A tyrosine on one helix of the target, a bacterial HEAT repeat domain-containing protein, sits among hydrophobic side chains from both chains of the starting antibody Fv. All structures and binding outcomes here are computed, not measured.

Target: MAARLDWQRLCAVLEDLARRDWLHVDAMVAAYRAVVATVHPALLEERLERSSDPRLRRLALEALKRAVRPKEGWSTELRAKLTAYRSDPSPLVAGAAAYVFLPEG

Starting design: VH: QVQLVQSGAEVKKPGASVKVSCKVSGYTDENYSIHWVRQAPGKGLEWMGGFYVGYDKAIYAQKFQGRVTMTEDTSTDTAYMELSSLRSEDTAVYYCATMDYDDPPPGTKDPWGQGTLVTVSS VL: QSVVTQPPSVSAAPGQKVTISCSGSSSNIGVVIVSWYQQLPGTAPKLLIYDNSQRPSGIPDRFSGSKSGTSATLGITGLQTGDEADYYCGTLDRSKNAEVFGGGTKLTVL

Here is the predicted structure of the unmutated complex.
């Protein structure tokens, strides 16, 4: 099965769980692991980054971290995304983004 | 399962250096950091610095800048912390702990090594 | 000098509850996530709470965490003698670019 279809299905499931208010603590733990396992983290990040639900934006942040490879470093575009996450109105998102290591500051 | 195993206890004289090792097993990529935390007898935890493996970079607490070096040997998956110009107040248990910086849970030190007692006596 | 403070000790009887506070500033607890660690006598610290309030697998639900403003709180209910330990909060201080631990709290179960 194509890995592209798996990330789209994952996003749709997460969005549905959030819409139904079923994205509770245990579901979030499972969601974190599913996001880390995705083979298309940049696409997943892009899909979830502007969600109205801070839990989905937090999952987008985790996908951002997975999409950055240390050898390639942080591009200008990826740094701008991190900066936006650090200014997120939700402490769930901003507090985690504040912890992200950025080797050039 | 990630496991951290540290080198054995050391006894040093003031002015010497010590190098503590921490063997890390169980990671499948380089997206983690190794942090060094010490604890003097009867005292609390003190962060000394961290080494970010994939970035090949260390960040040191200002208190230790100039006295500490943190490295990692990818061929043996072993992290090192070297502290120079030792004084009696450096007597402590030295822990290594890892943080997976691109995998939940973020910002947490888990697991920890067993600790290495370094005694500096005159 | 710790930039994040905790009471040096707390105590309560078995079966009771306690809270342990962790007081910081807008450069740390106010903007960054908080973790809690348990250190049993003679052992390495162990992660107890992450992400302000979440429990890792294997930590019973009688341990809870919360954060409000520049302070965080660890709650422990149903106290057991095995809970006697030192407890530390941990976070990042953004202004110092340094990880920081609270001074630690010794819990005695009497």
């Amino acid at each position: 099965m194509a890995a592209r279809l798996d990330w789209q299905r994952l996003c749709a499931v997460l969005e549905d769980l959030a819409r139904r208010d079923w994205l509770h603590v245990d579901a979030m733990v499972a969601a974190y692991r599913a996001v880390v396992a995705t083979v298309h983290p940049a696409l997943l990040e892009e899909r979830l980054e502007r969600s109205s639900d801070p839990r989905l934006r937090r999952l987008a942040l985790e996908a951002l971290k997975r999409a950055v490879r240390p050898k390639e470093g942080w591009s200008t575009e990826l740094r701008a995304k991190l900066t936006a996450y650090r200014s997120d109105p939700s402490p769930l998102v901003a507090g985690a983004a504040a912890y992200v290591f950025l080797p050039e500051g | 399962q990630v496991q951290l195993v540290q080198s054995g206890a050391e006894v040093k004289k003031p002015g010497a250096s010590v190098k503590v090792s921490c063997k890390v097993s169980g990671y499948t990529d380089e997206n983690y950091s190794i942090h060094w935390v010490r604890q003097a007898p009867g005292k609390g935890l003190e962060w000394m610095g961290g080494f970010y493996v994939g970035y090949d970079k260390a960040i040191y607490a200002q208190k230790f800048q100039g006295r500490v070096t943190m490295t990692e040997d990818t061929s043996t998956d072993t992290a090192y912390m070297e502290l120079s110009s030792l004084r009696s107040e450096d007597t402590a248990v030295y822990y290594c702990a890892t943080m997976d910086y691109d995998d939940p849970p973020p910002g947490t030190k888990d697991p920890w090594g067993q600790g290495t007692l370094v005694t500096v006596s005159s | 000098q710790s930039v994040v403070t905790q009471p040096p000790s707390v105590s309560a009887a078995p079966g009771q509850k306690v809270t342990i506070s962790c007081s910081g500033s807008s450069s740390n607890i106010g903007v960054v996530i908080v973790s809690w660690y348990q250190q049993l006598p003679g052992t390495a610290p162990k992660l107890l709470i992450y992400d302000n309030s979440q429990r890792p697998s294997g930590i019973p639900d009688r341990f809870s965490g919360s954060k409000s403003g520049t302070s965080a709180t660890l709650g422990i209910t149903g106290l057991q003698t095995g809970d006697e330990a030192d407890y530390y909060c941990g976070t990042l201080d953004r202004s110092k670019n340094a990880e920081v631990f609270g001074g630690g709290t010794k819990l005695t179960v009497l």

Numbering runs sequentially along each chain, not by an antibody scheme. Binder residues are marked heavy or light; all others are the target's. That tyrosine, Tyr99, meets heavy Met99 and light Val32, Ile33, Leu92 and Glu99. Each round mutates the best design so far, called the template.

## Round 1

Heavy Y55F removes the hydroxyl from a CDR-H2 tyrosine that hydrogen-bonds to Trp74 and rests against Pro70, Phe101 and Pro103. The modelled interaction gets weaker. Phenylalanine keeps the packing and adds Val68, so the lost hydrogen bond probably matters.

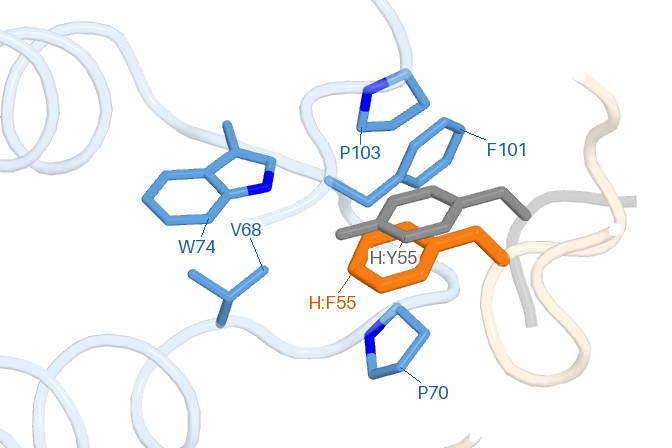
Heavy Y55F near Pro70, Trp74 and Phe101, with the old side chain gray, the new one orange and target residues blue. The close-ups each come from a single predicted structure, whose polar contacts are dashed; a bond that most other predictions lack is treated as absent in the text.

## Round 2

Heavy Y52F/K109L joins light I33A/R94K. Heavy Tyr52 touches Phe101 and heavy Lys109 grazes Tyr99; light Ile33 covers Gly95, Ala96 and Tyr99, while light Arg94 meets Ala98 near Arg86. The variant underperforms badly in silico and cannot be placed reliably. Trimming light Ile33 may cost packing, but no mutation is isolated.

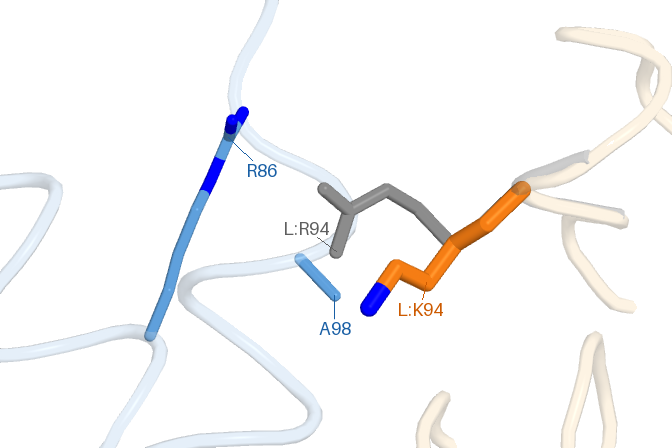
Light R94K near Arg86 and Ala98, overlaid on the template's pose.

## Round 3

Heavy K109L comes with light V32N/Y50R/R94E. Light Val32 lies against Tyr99, and the framework's light Tyr50 brushes Val29; the other positions are as above. The predicted effect is strongly negative. Glutamate could complement Arg86, but without a trustworthy pose, that idea remains untested.

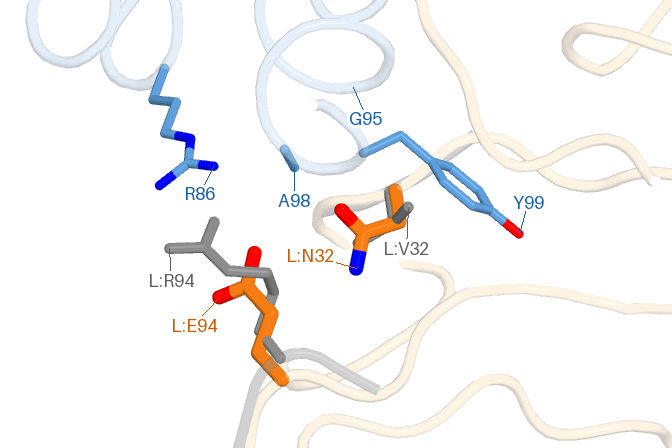
Light V32N/R94E near Arg86 and Tyr99, overlaid on the template's pose.

## Round 4

Heavy S33T, at a position without steady contact, accompanies light V32T/I33A/R94P, which alters the residues against Gly95, Ala96, Ala98 and Tyr99. This is expected to be a much weaker binder. Its placement is uncertain, though reduced hydrophobic cover for Tyr99 is one possible cause.

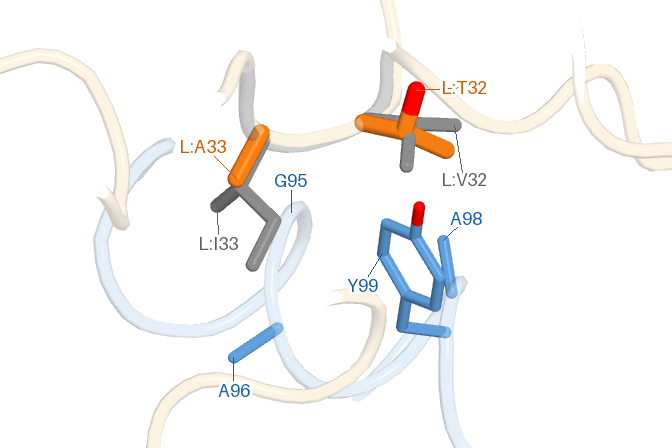
Light V32T/I33A near Gly95 and Tyr99, overlaid on the template's pose.

## Round 5

Heavy Y101N/P105L changes CDR-H3, where the tyrosine skims Lys65 and Pro70 and the proline has no stable partner. The modelled interaction gets stronger, and this becomes the template. Heavy Leu105 reaches Val25 and Val29, while heavy Asn101 only grazes Lys65. Elsewhere, heavy Asp29 pairs with Arg69, heavy Asn31 meets Pro70, and heavy Lys57 bonds to the Pro103 backbone. Covering the valines plausibly helps, although the two mutations cannot be separated.

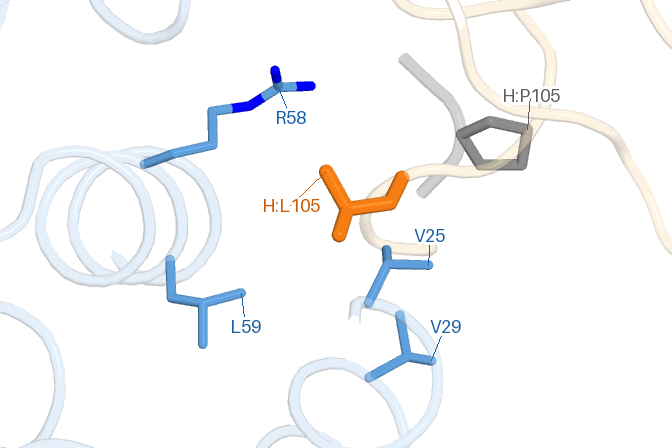
Heavy P105L beside Val25 and Val29.

## Round 6

Heavy D102F replaces an aspartate that forms a salt bridge with Arg69 and a backbone hydrogen bond to Arg66. It underperforms in silico. The ring lies against Lys65 and Arg66, and heavy Asp29 also loses Arg69. Packing apparently fails to replace charge pairing on this basic patch.

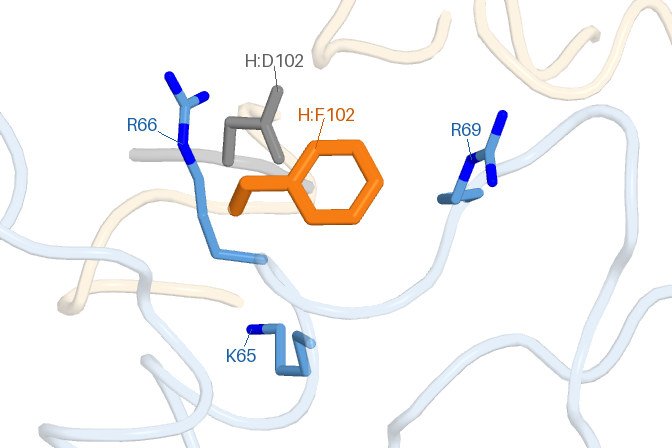
Heavy D102F among Lys65, Arg66 and Arg69.

## Round 7

Heavy D103G removes the side chain that pairs with Arg33. The predicted effect is neutral, so the template stays. Glycine merely brushes Val36, suggesting that this salt bridge contributes little, as is common when water competes for the charges.

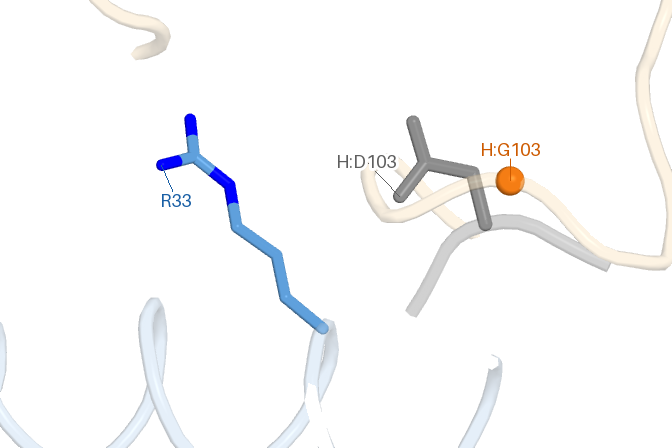
Heavy D103G beside Arg33.

## Round 8

Light L92I swaps a CDR-L3 leucine against Tyr99 for its isomer. The modelled interaction gets much weaker. Isoleucine touches both Tyr99 and Phe101, but heavy Asn31 and Tyr55 leave Pro70, and heavy Asp29 loses Arg69. Branching next to the backbone may disturb the fit of both chains.

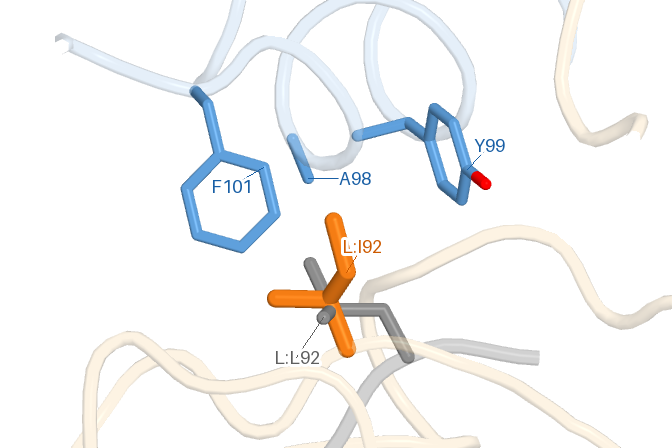
Light L92I beside Tyr99 and Phe101.

## Round 9

Heavy Y52L/K57L replaces the ring against Phe101 and the lysine that packs and hydrogen-bonds at Pro103. The predicted effect is strongly negative, and no dependable pose emerges. Leucine offers neither an aromatic face nor a side-chain hydrogen bond; either loss could matter.

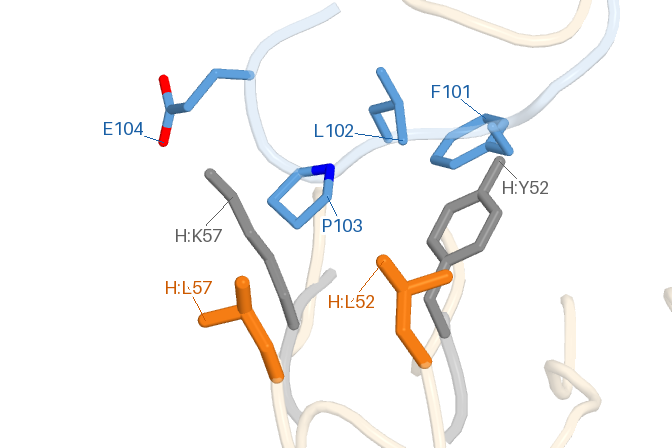
Heavy Y52L/K57L near Phe101 and Pro103.

## Round 10

Heavy N31F/Y55D/L105E and light L92Y alter residues touching, respectively, Pro70, the patch around Trp74, Val25 with Val29, and Tyr99. The variant is expected to be a far weaker binder. Its position is unresolved, but placing carboxylates against nonpolar surfaces is a plausible liability.

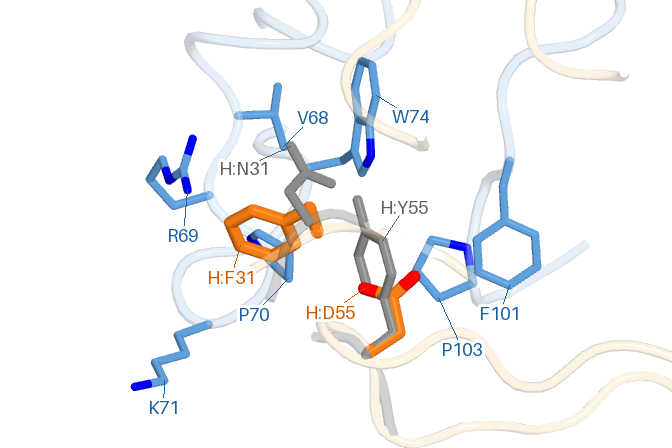
Heavy N31F/Y55D near Pro70, Trp74 and Phe101, overlaid on the template's pose.

## Round 11

Heavy P104D changes a CDR-H3 proline resting on Tyr32 and Glu62. It underperforms by a wide margin in silico. Aspartate keeps only Tyr32, and heavy-chain contacts with Arg69, Pro70 and the Pro103 backbone are lost. Repulsion from Glu62 or a looser loop could be responsible.

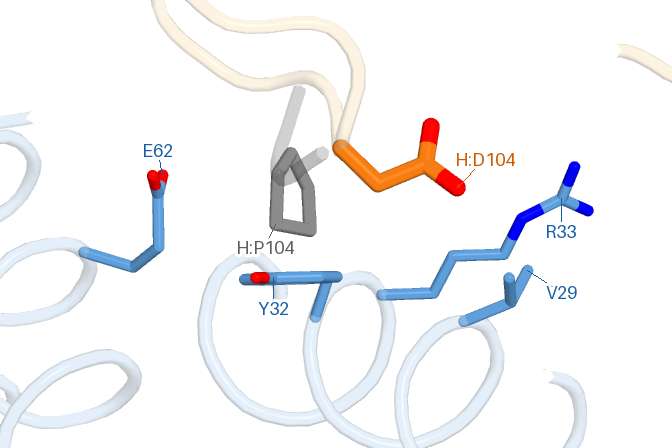
Heavy P104D near Tyr32 and Glu62.

## Round 12

Heavy D29E/Y55F joins light V31T/D51H. Heavy Asp29 pairs with Arg69, heavy Tyr55 bonds to Trp74, light Val31 skims Ala94, Gly95 and Ala98, and light Asp51 pairs with Arg58. The modelled interaction gets far weaker. Both salt bridges and the Trp74 bond vanish, while light Thr31 stays marginal. These losses probably add up, though only heavy Y55F has been tested alone.

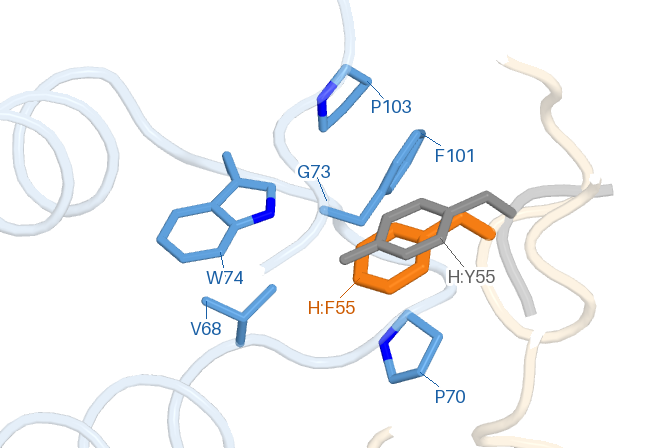
Heavy Y55F near Val68, Pro70 and Trp74.

## Round 13

Heavy N31R/N101Y/D103G comes with light K96R. Heavy Asn31 touches Pro70, heavy Asn101 grazes Lys65, heavy Asp103 pairs with Arg33, and light Lys96 has no steady partner. The combination outperforms the template in silico and replaces it.

Heavy Arg31 hydrogen-bonds to the backbone of Lys65 and Val68 and lies along Arg66, despite their like charges. The restored heavy Tyr101 and heavy Gly103 use their backbones to bond to Lys65 and Glu62, respectively; light Arg96 remains unengaged. These bonds may outweigh the lost salt bridges to Arg69, but the credit cannot be assigned.

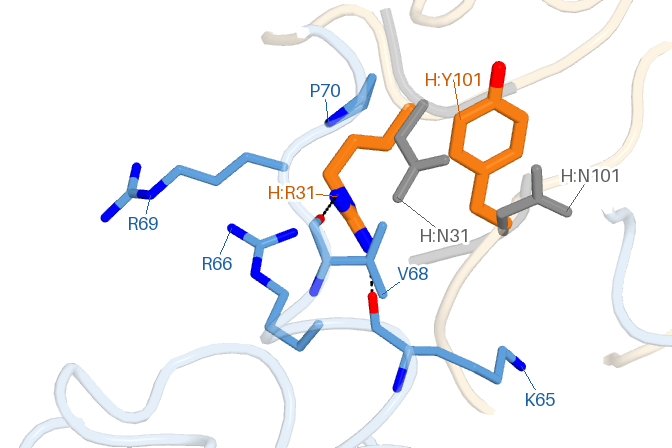
Heavy N31R/N101Y near Lys65, Arg66 and Val68.

## Round 14

Heavy E30D shortens a CDR-H1 glutamate that just reaches Pro70. Predicted binding is essentially unchanged, and the template is kept. Aspartate makes no steady contact, so that slight touch seems dispensable.

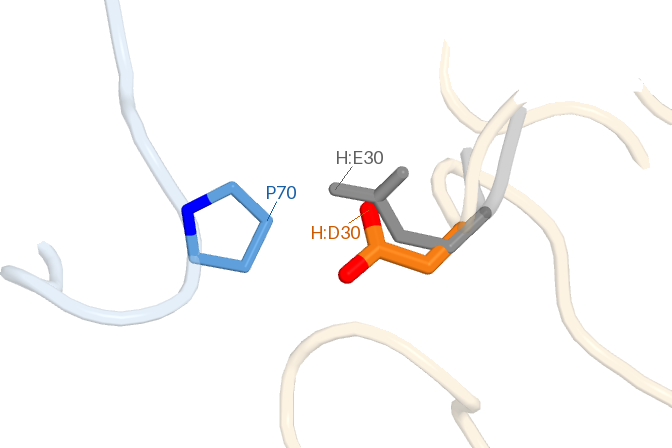
Heavy E30D near Pro70.

## Round 15

Heavy K109E reverses the charge of the CDR-H3 lysine that grazes Tyr99. The predicted effect is positive, giving a new template. Glutamate has no steady target contact, but the pose shifts. Heavy Arg31 trades the Lys65 backbone for that of Arg66 and meets Pro70, while heavy Pro106 reaches Tyr32. Heavy Met99 leaves Tyr99, and heavy Asp102 loses its salt bridge with Arg66. The benefit seems indirect, perhaps through loop shape or electrostatics.

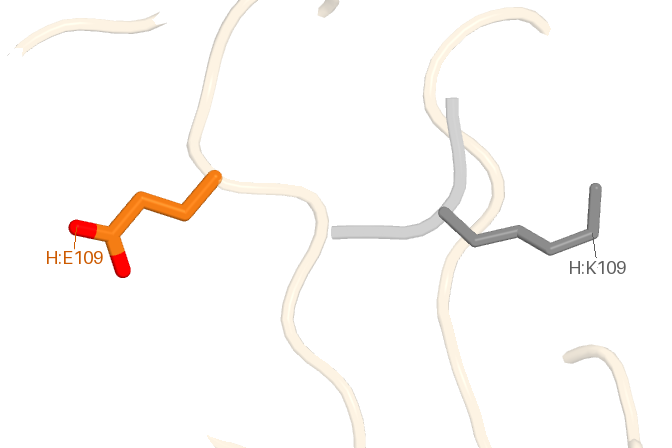
Heavy K109E, with the old binder overlaid on the new pose and no target residue close enough to draw.

## Round 16

Light Y50K replaces the framework tyrosine, which now rests against Tyr32. The variant is expected to be a weaker binder. Lysine finds no stable partner, light Asp51 loses Tyr32 and the target's Leu92, and light Ser57 loses Asp26. The ring probably supports this whole edge of the interface.

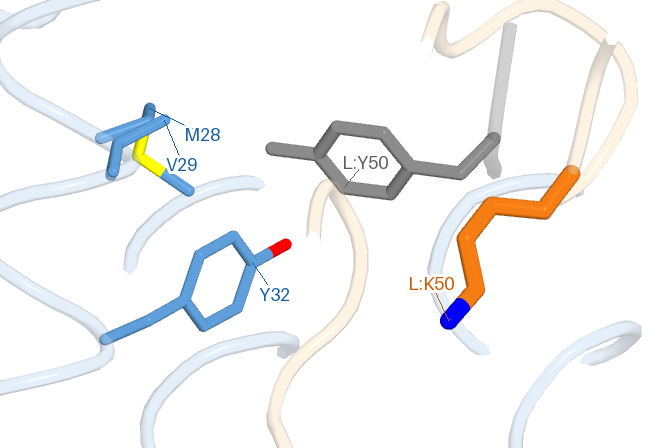
Light Y50K near Met28, Val29 and Tyr32.

## Round 17

Heavy I59V and light L92M alter the residues against Phe101 and Tyr99, respectively. The variant performs about as well in silico, leaving the template in place. Both contacts persist. Methionine, like leucine, is unbranched next to the backbone, which may explain why it fits where isoleucine does not.

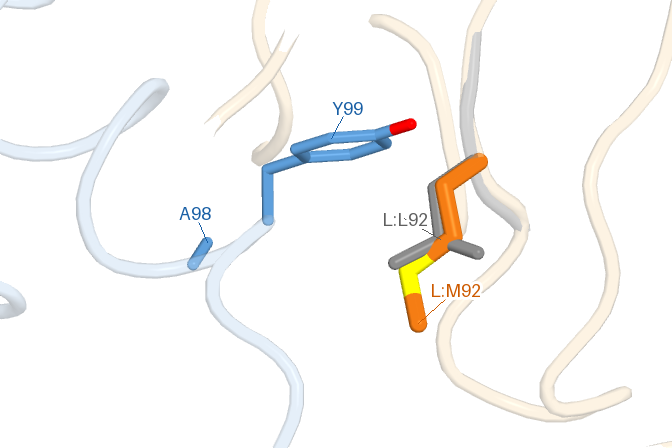
Light L92M beside Ala98 and Tyr99.

## What the predictions favor

The best design, from round 15, carries heavy N31R/D103G/P105L/K109E and light K96R. It has a confidently modelled interface and is expected to be a much stronger binder than the start.

Final design: VH: QVQLVQSGAEVKKPGASVKVSCKVSGYTDERYSIHWVRQAPGKGLEWMGGFYVGYDKAIYAQKFQGRVTMTEDTSTDTAYMELSSLRSEDTAVYYCATMDYDGPLPGTEDPWGQGTLVTVSS VL: QSVVTQPPSVSAAPGQKVTISCSGSSSNIGVVIVSWYQQLPGTAPKLLIYDNSQRPSGIPDRFSGSKSGTSATLGITGLQTGDEADYYCGTLDRSRNAEVFGGGTKLTVL

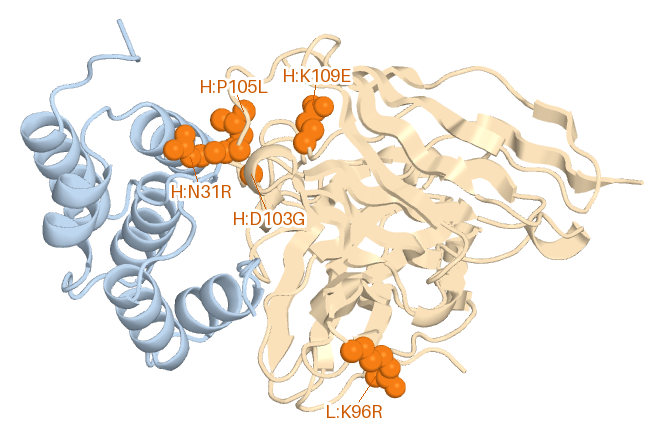
The final complex, with the target pale blue, the binder pale orange and side chains that differ from the start as orange spheres.

Around Tyr99, the predictions favor hydrophobic light Val32 and Ile33, leucine or methionine at light 92, and a hydrogen bond from light Glu99. The Trp74 and Phe101 patch suits heavy Tyr55 with its hydroxyl, supported by heavy Tyr52, Lys57 and a branched aliphatic residue at heavy 59. Tyr32 favors the ring of light Tyr50.

Arg58 and Arg66 take aspartates at light 51 and heavy 29, while the backbone of Arg66 and Val68 accepts hydrogen bonds from heavy Arg31. Glutamate is preferred to lysine at heavy 109. Heavy Leu105 arrives in a predicted gain, but its valine contacts are not among the final design's main ones.

The models argue against isoleucine at light 92, phenylalanine at heavy 55 or 102, aspartate at heavy 104, lysine at light 50, and changing several established hydrophobic contacts at once.